A phenylalanine on a strand of the target, a CULT domain-containing protein from Magnetospirillum, lay at the heart of the site, with small hydrophobic side chains beside it and two acidic residues nearby. The binder was a 121-residue nanobody. All structures and binding changes here were predicted by a computational model, not observed in an experiment.

Target: MPLDAGGQNSTQMVLAPGASIFRCRQCGQTISRHDWLLPMGGDHEHVVFNPAGMIFCVWCFSLAQGLRLIGAPSGEFSWFKGYDWTIALCGQCGSHLGWHYEGGSQPRTFFGLIKDRLAEGPAD

Starting binder: EVQLVESGGGLVQPGGSLRLSCAASGSISSYKLLAWYRQAPGKGRELVAGINRDGGIVYADSVKGRFTISRDNAKNTLYLQMNSLRPEDTAVYYCAFYDSRDPSDDSDWYWGQGTLVTVSS

The two are predicted to dock like this:
Amino acid sequence: MPLDAGGQNSTQMVLAPGASIFRCRQCGQTISRHDWLLPMGGDHEHVVFNPAGMIFCVWCFSLAQGLRLIGAPSGEFSWFKGYDWTIALCGQCGSHLGWHYEGGSQPRTFFGLIKDRLAEGPAD
Amino acid sequence: EVQLVESGGGLVQPGGSLRLSCAASGSISSYKLLAWYRQAPGKGRELVAGINRDGGIVYADSVKGRFTISRDNAKNTLYLQMNSLRPEDTAVYYCAFYDSRDPSDDSDWYWGQGTLVTVSS
Repeated sequence: MPLDAGGQNSTQMVLAPGASIFRCRQCGQTISRHDWLLPMGGDHEHVVFNPAGMIFCVWCFSLAQGLRLIGAPSGEFSWFKGYDWTIALCGQCGSHLGWHYEGGSQPRTFFGLIKDRLAEGPAD
Repeated sequence: EVQLVESGGGLVQPGGSLRLSCAASGSISSYKLLAWYRQAPGKGRELVAGINRDGGIVYADSVKGRFTISRDNAKNTLYLQMNSLRPEDTAVYYCAFYDSRDPSDDSDWYWGQGTLVTVSS
């Protein structure tokens, strides 16, 4: 079987990278991975509204990196019952990428990141 | 793939009321957002009201207290009750449903064709 003909075995190199990664859409900072998506309440994706009426499509992740968390955790207007949130900025460019949630159970912590502010692509 | 048909638009005097309906060709209960948007001539499309899967509701500041979004899952219909209408509410109103549960489909949004609301003396 040829290794590179459309469905070639050389394109089977997709076996090497286990999962795609998510980067800050603004600057390319590595933030999270597809394998780290977390189905909170059975779904990793939640459409939510802040008190100002802004719509966010939030993807939940068990892990993330490259973020800078701002301030102390707050329970005010938390979309996830039992969790307090901290604003998460991209650690490189300062773009607001979402929130870190803590103080809950199963899991104790997680990240809620704004889908439209991430770019998904192959691992380096 | 859901098809959406709006109805209930028309000409109304300032202070009047209209009720818009959005009939869906299938179940609406699984969508992550059910929403009304509007587009006035020469302007961009803007959110009017939305209801998420958890029952949370949002309104644009310009319509709070005057408009009410609701749904009837048994009839697969989304509604917008519009009271105390003003000339600035004149627009084409669109219903829109959001769901990203089909990763093979590039479209996350489903739109109706729109229904015209004109508020004029």

Numbering ran sequentially along each chain, not by an antibody scheme. At the start, binder L33, N52 and V58 gathered around that phenylalanine, target F49, and N52 also hydrogen-bonded to the backbone of target V47. Binder K32, L33 and Y98 covered V47, while framework L47 rested on target I55. Binder K32 formed salt bridges with target D43 and E45, and binder R53 paired with D43. This sequence served as the working design.

The first mutant was I57L+S100N. Binder I57 in CDR2 had grazed target F49, and S100 in CDR3 had hydrogen-bonded to target E45. In the presence of these edits, predicted binding appeared greatly diminished. The complex could not be modelled reliably. Asparagine may have fitted poorly beside E45, or leucine may have disturbed CDR2, but the two effects could not be separated. Neither edit was kept.

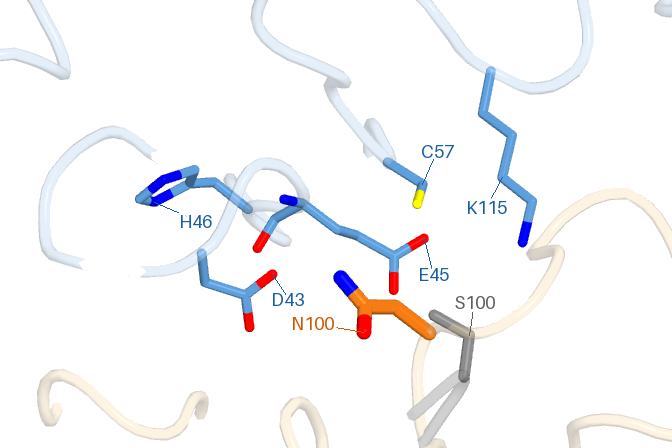
S100N laid onto the earlier pose, with the old side chain gray, the new one orange, and target D43, E45, H46, C57 and K115 blue. Each close-up shows one of several predicted models, with close polar atoms joined by dashes; only those that persist from model to model count as bonds in the text.

N52R+I57L changed two CDR2 residues that touched target F49, N52 also holding the backbone of target V47. Once the pair was introduced, the modelled interaction weakened sharply, and no trustworthy pose emerged. A short amide can hydrogen-bond to a strand at close range, where a long arginine would probably be crowded, although I57L may have contributed. The starting sequence remained the working design.

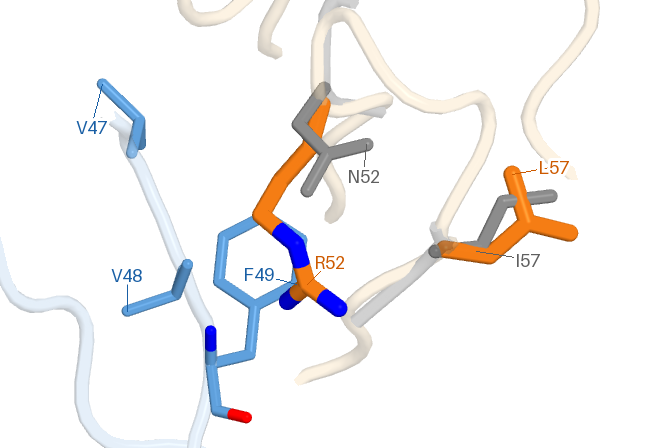
N52R+I57L laid onto the earlier pose, beside target V47, V48 and F49.

In L34M+G56N, the original L34 in CDR1 had made no lasting contact, and G56 in CDR2 had only brushed target F49. For the binder in complex with the target, this variant was predicted to be a strongly affinity-enhancing change. N56 lay against target W79 and hydrogen-bonded to its backbone, while M34 stayed clear of the target.

The pose also shifted. Binder L47 reached target F49, binder D54 hydrogen-bonded to target H46, and binder W109 met target I55. In exchange, binder N52 left F49, V58 left target G53, and Y98 lost a hydrogen bond to target E45. The new hold on the W79 loop, from a position that had lacked a side chain, seemed the likeliest explanation, though an internal effect of M34 could not be excluded. This mutant became the working design.

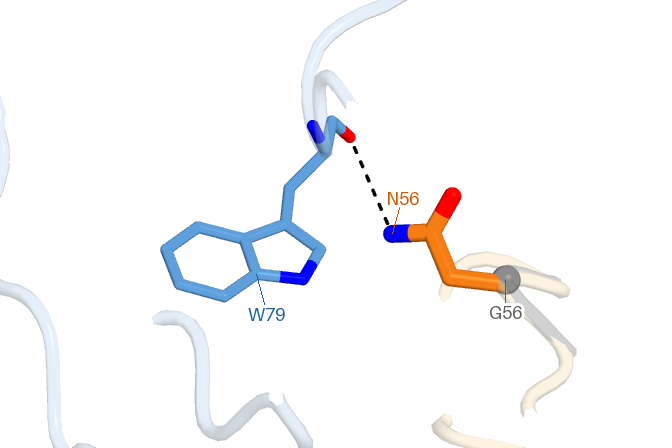
G56N beside target W79, with the old binder laid onto the new pose.

R53S+V58T came next. Binder R53 had paired with target D43, and V58 had leaned on target F49 and P51. With these edits introduced, computed affinity fell steeply. S53 made no stable contact, T58 kept only F49, and binder K32 lost its salt bridge to target E45. Reduced charge pairing probably mattered, as might a hydroxyl placed against a nonpolar surface. The mutant was set aside.

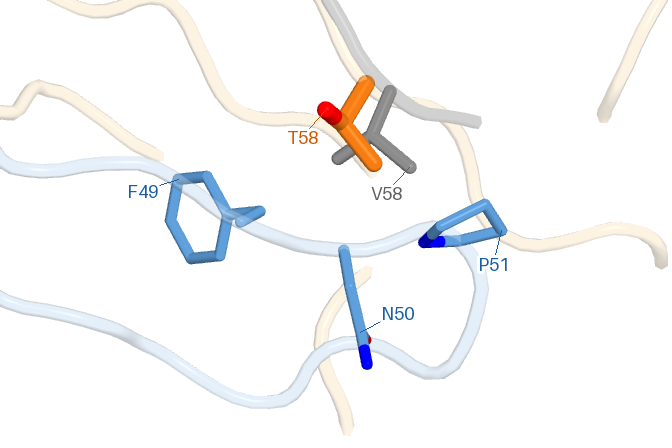
V58T with target F49, N50 and P51.

N52R+R53L replaced the neighbouring binder residues that held the target's V47 backbone and D43 carboxylate. Predicted binding after these edits was much weaker, with no dependable placement of the binder. CDR2 still carried an arginine, but one position earlier it apparently could not stand in for the two original polar contacts. The working design was unchanged.

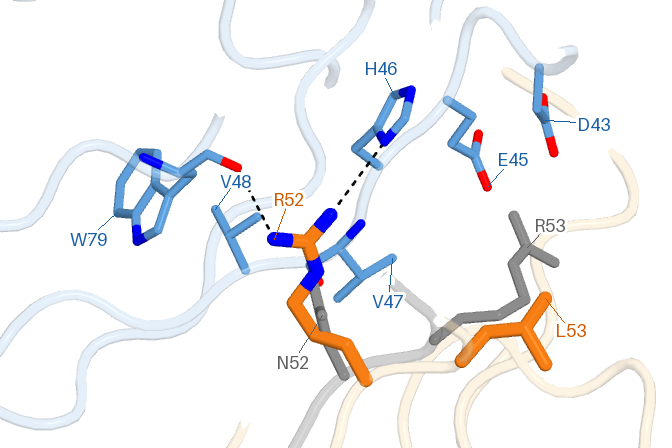
N52R+R53L among target D43, E45, H46, V47, V48 and W79.

G50R+S100P altered two light contacts, binder G50 with target F49 and binder S100, in the shifted pose, with target E45. The sequence containing these edits was predicted to bind far more loosely. Its pose was too uncertain to read. Arginine may have lacked room where glycine had sat near the aromatic ring, and proline may have bent CDR3 unfavorably. Both were dropped.

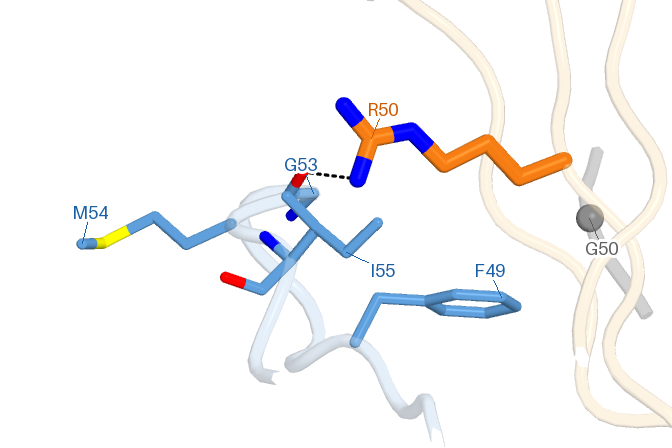
G50R with target F49, G53, M54 and I55.

R101W+P103Y changed two CDR3 residues that had no persistent contact with the target. In the presence of this pair, modelled binding appeared much diminished. Y103 reached target H44 and W59, while W101 found no partner. The added contacts did not explain the loss; removing a proline that shaped the loop was one possibility. Neither edit was carried forward.

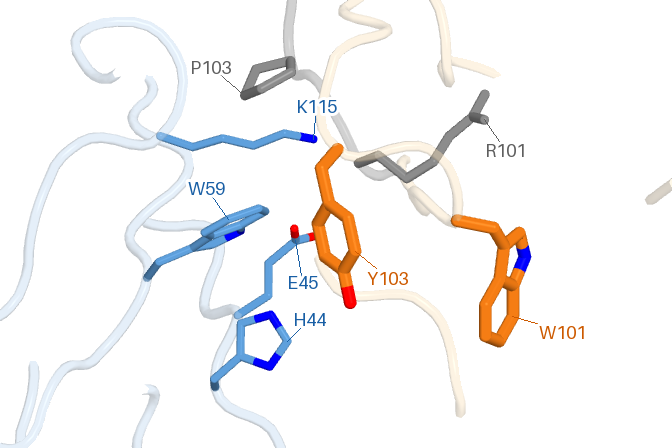
R101W+P103Y near target H44, E45, W59 and K115, with the old binder laid onto the new pose.

Before K32P+D54P, binder K32 had paired with target E45 and lain along target V47, and binder D54 had hydrogen-bonded to target H46. Once the prolines were introduced, the predicted interaction weakened greatly. No reliable complex was obtained. Proline could supply neither polar interaction, and its ring may also have strained the CDR1 and CDR2 backbones. The working design stood.

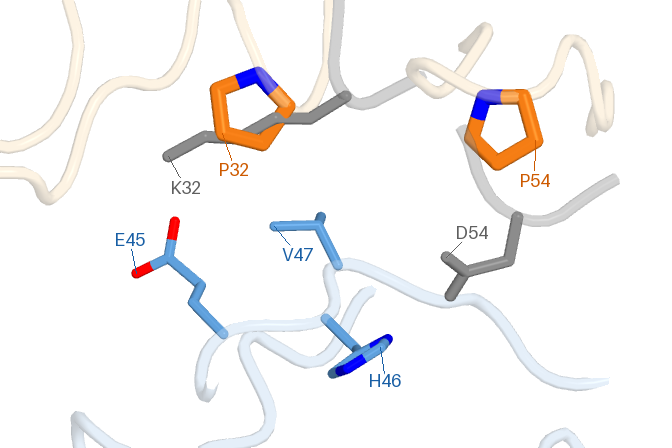
K32P+D54P with target E45, H46 and V47.

L33I+I51L exchanged two binder side chains for their isomers. L33 had spanned target V47, F49 and I55, whereas I51 had just reached F49. For the modelled complex, this variant was a strongly affinity-reducing change. I33 retained V47 and F49 but lost I55, L51 still skimmed F49, and binder N56 lost its whole hold on target W79. Branching closer to the backbone at position 33 may have changed how the binder sat, although L51 could also have displaced CDR2. The mutant was not kept.

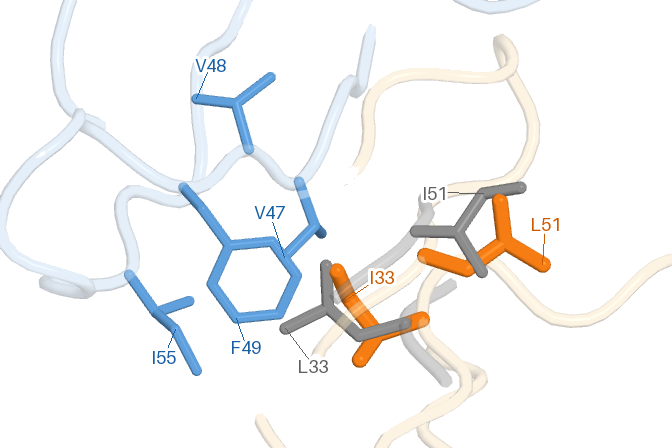
L33I+I51L with target V47, V48, F49 and I55.

S100H+D106E lay within CDR3, where S100 had faintly touched target E45 and D106 had no regular partner. With these edits introduced, predicted affinity rose. Neither H100 nor E106 engaged the target consistently, so the contacts offered no explanation, and any effect on loop shape remained a guess. Both edits entered the working design.

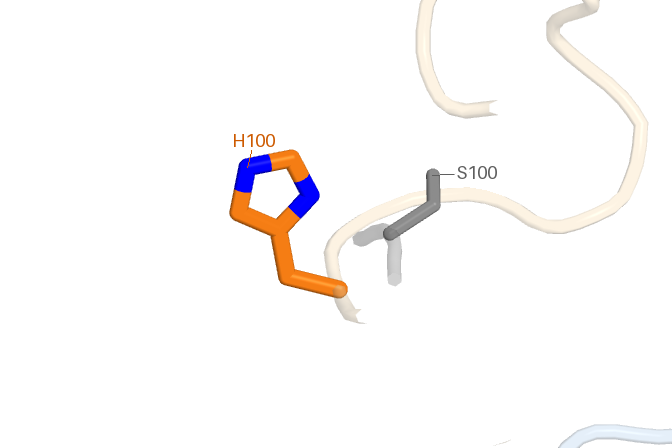
S100H, with no target residue close enough to be drawn.

L33P+N56D addressed binder L33, seated on target V47, F49 and I55, and binder N56, which held target W79. Computed binding after these edits was far weaker, and the binder had no well-defined pose. Proline probably could not cover the hydrophobic patch as leucine had. Aspartate, though similar to asparagine in shape, added a charge and lacked the amide donor that may have served the W79 backbone. The pair was discarded.

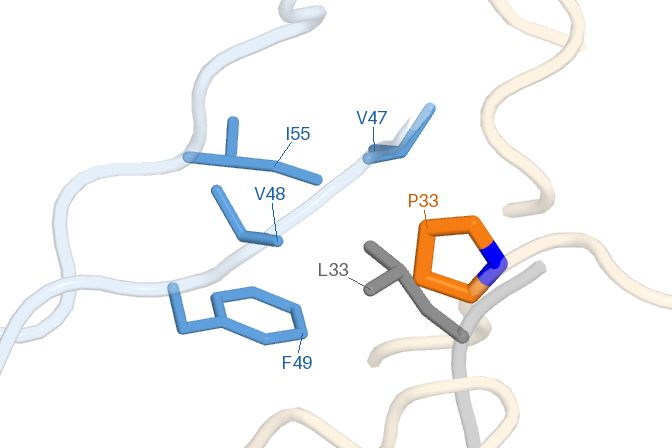
L33P with target V47, V48, F49 and I55.

H100Y+R101P replaced adjacent CDR3 residues, neither in sustained contact with the target. The sequence containing them was predicted to bind more tightly. Y100 and P101 also stayed off the target, but binder L33 gained contact with target V48, and binder P103 with target V47. The pair may have settled CDR3 into a shape that brought other residues closer, with neither edit's share isolated. This mutant became the working design.

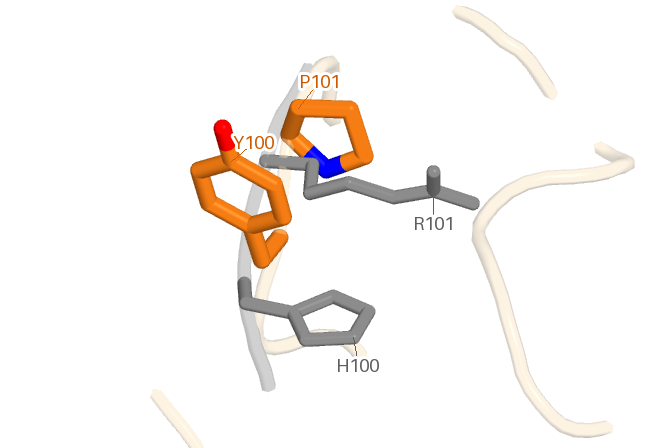
H100Y+R101P, with no target residue near enough to be shown.

In G50A+N52L, binder G50 had sat at the edge of target F49, and N52 had bonded to the backbone of target V47. In the presence of these edits, predicted binding appeared severely diminished. No credible pose was found. Leucine is close to asparagine in size but cannot make its side-chain hydrogen bond, a plausible cause, though even alanine might have crowded position 50. The working design was retained.

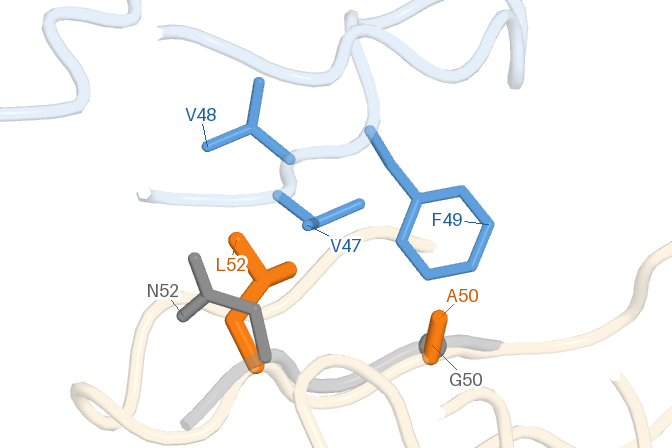
G50A+N52L laid onto the earlier pose, beside target V47, V48 and F49.

I51L+R53L involved binder I51, marginally in touch with target F49, and binder R53, the salt-bridge partner of target D43. Once these edits were introduced, the modelled interaction weakened. L51 kept the faint contact, but L53 had no stable one. As in the mutant carrying R53S, the missing positive charge opposite D43 was a likely contributor. Neither edit was adopted.

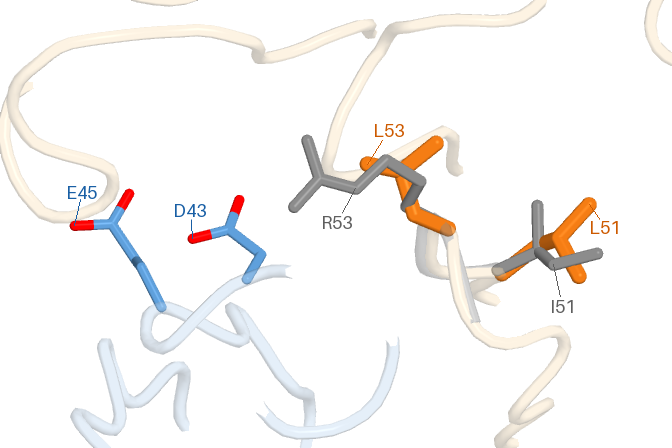
I51L+R53L with target D43 and E45.

N52W+W109V changed binder N52, on the backbone of target V47, and binder W109 in CDR3, which rested against target I55. For the binder in complex with the target, this variant was computed to be a strongly affinity-reducing change. The pose could not be assigned with confidence. Tryptophan was probably a poor replacement for the compact amide, and valine may have been too short to reach I55. The mutant was rejected.

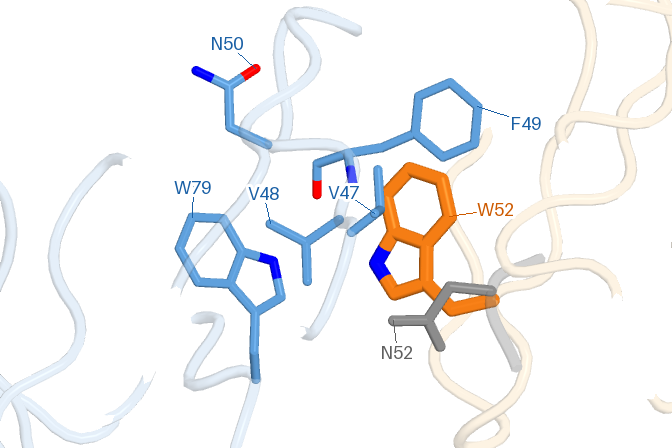
N52W laid onto the earlier pose, among target V47, V48, F49, N50 and W79.

The best design overall carried L34M+G56N+S100Y+R101P+D106E. It was predicted to bind far better than the start, and its interface was modelled with confidence.

Final binder: EVQLVESGGGLVQPGGSLRLSCAASGSISSYKLMAWYRQAPGKGRELVAGINRDGNIVYADSVKGRFTISRDNAKNTLYLQMNSLRPEDTAVYYCAFYDYPDPSDESDWYWGQGTLVTVSS

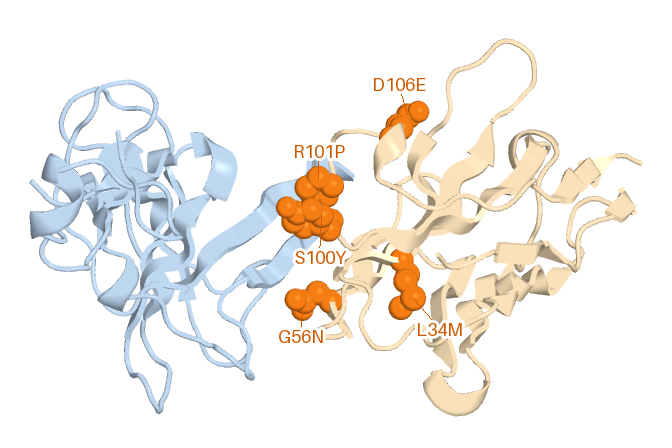
The whole final complex, with the target pale blue, the binder pale orange, and side chains that differ from the start as orange spheres.

Taken together, the predictions favored hydrophobic cover over target V47, F49 and I55. Leucine at binder position 33 spanned that patch, supported by binder L47, V58, Y98, P103 and W109. They also favored short amides at binder positions 52 and 56, bonded to the backbones of target V47 and W79. Positive side chains at binder 32 and 53 matched target E45 and D43, and binder D54 supplied a hydrogen bond to target H46. In CDR3, Y100 with P101 appeared to help indirectly.

The predictions disfavored mutants that replaced binder N52, removed the charge at 53, added a side chain at 50, changed the branching at 33 and 51, or put proline at 32, 33 or 54. Aromatics at 101 and 103 also fared poorly despite adding contacts. Because every mutant carried two edits, each preference at a single position remained an inference.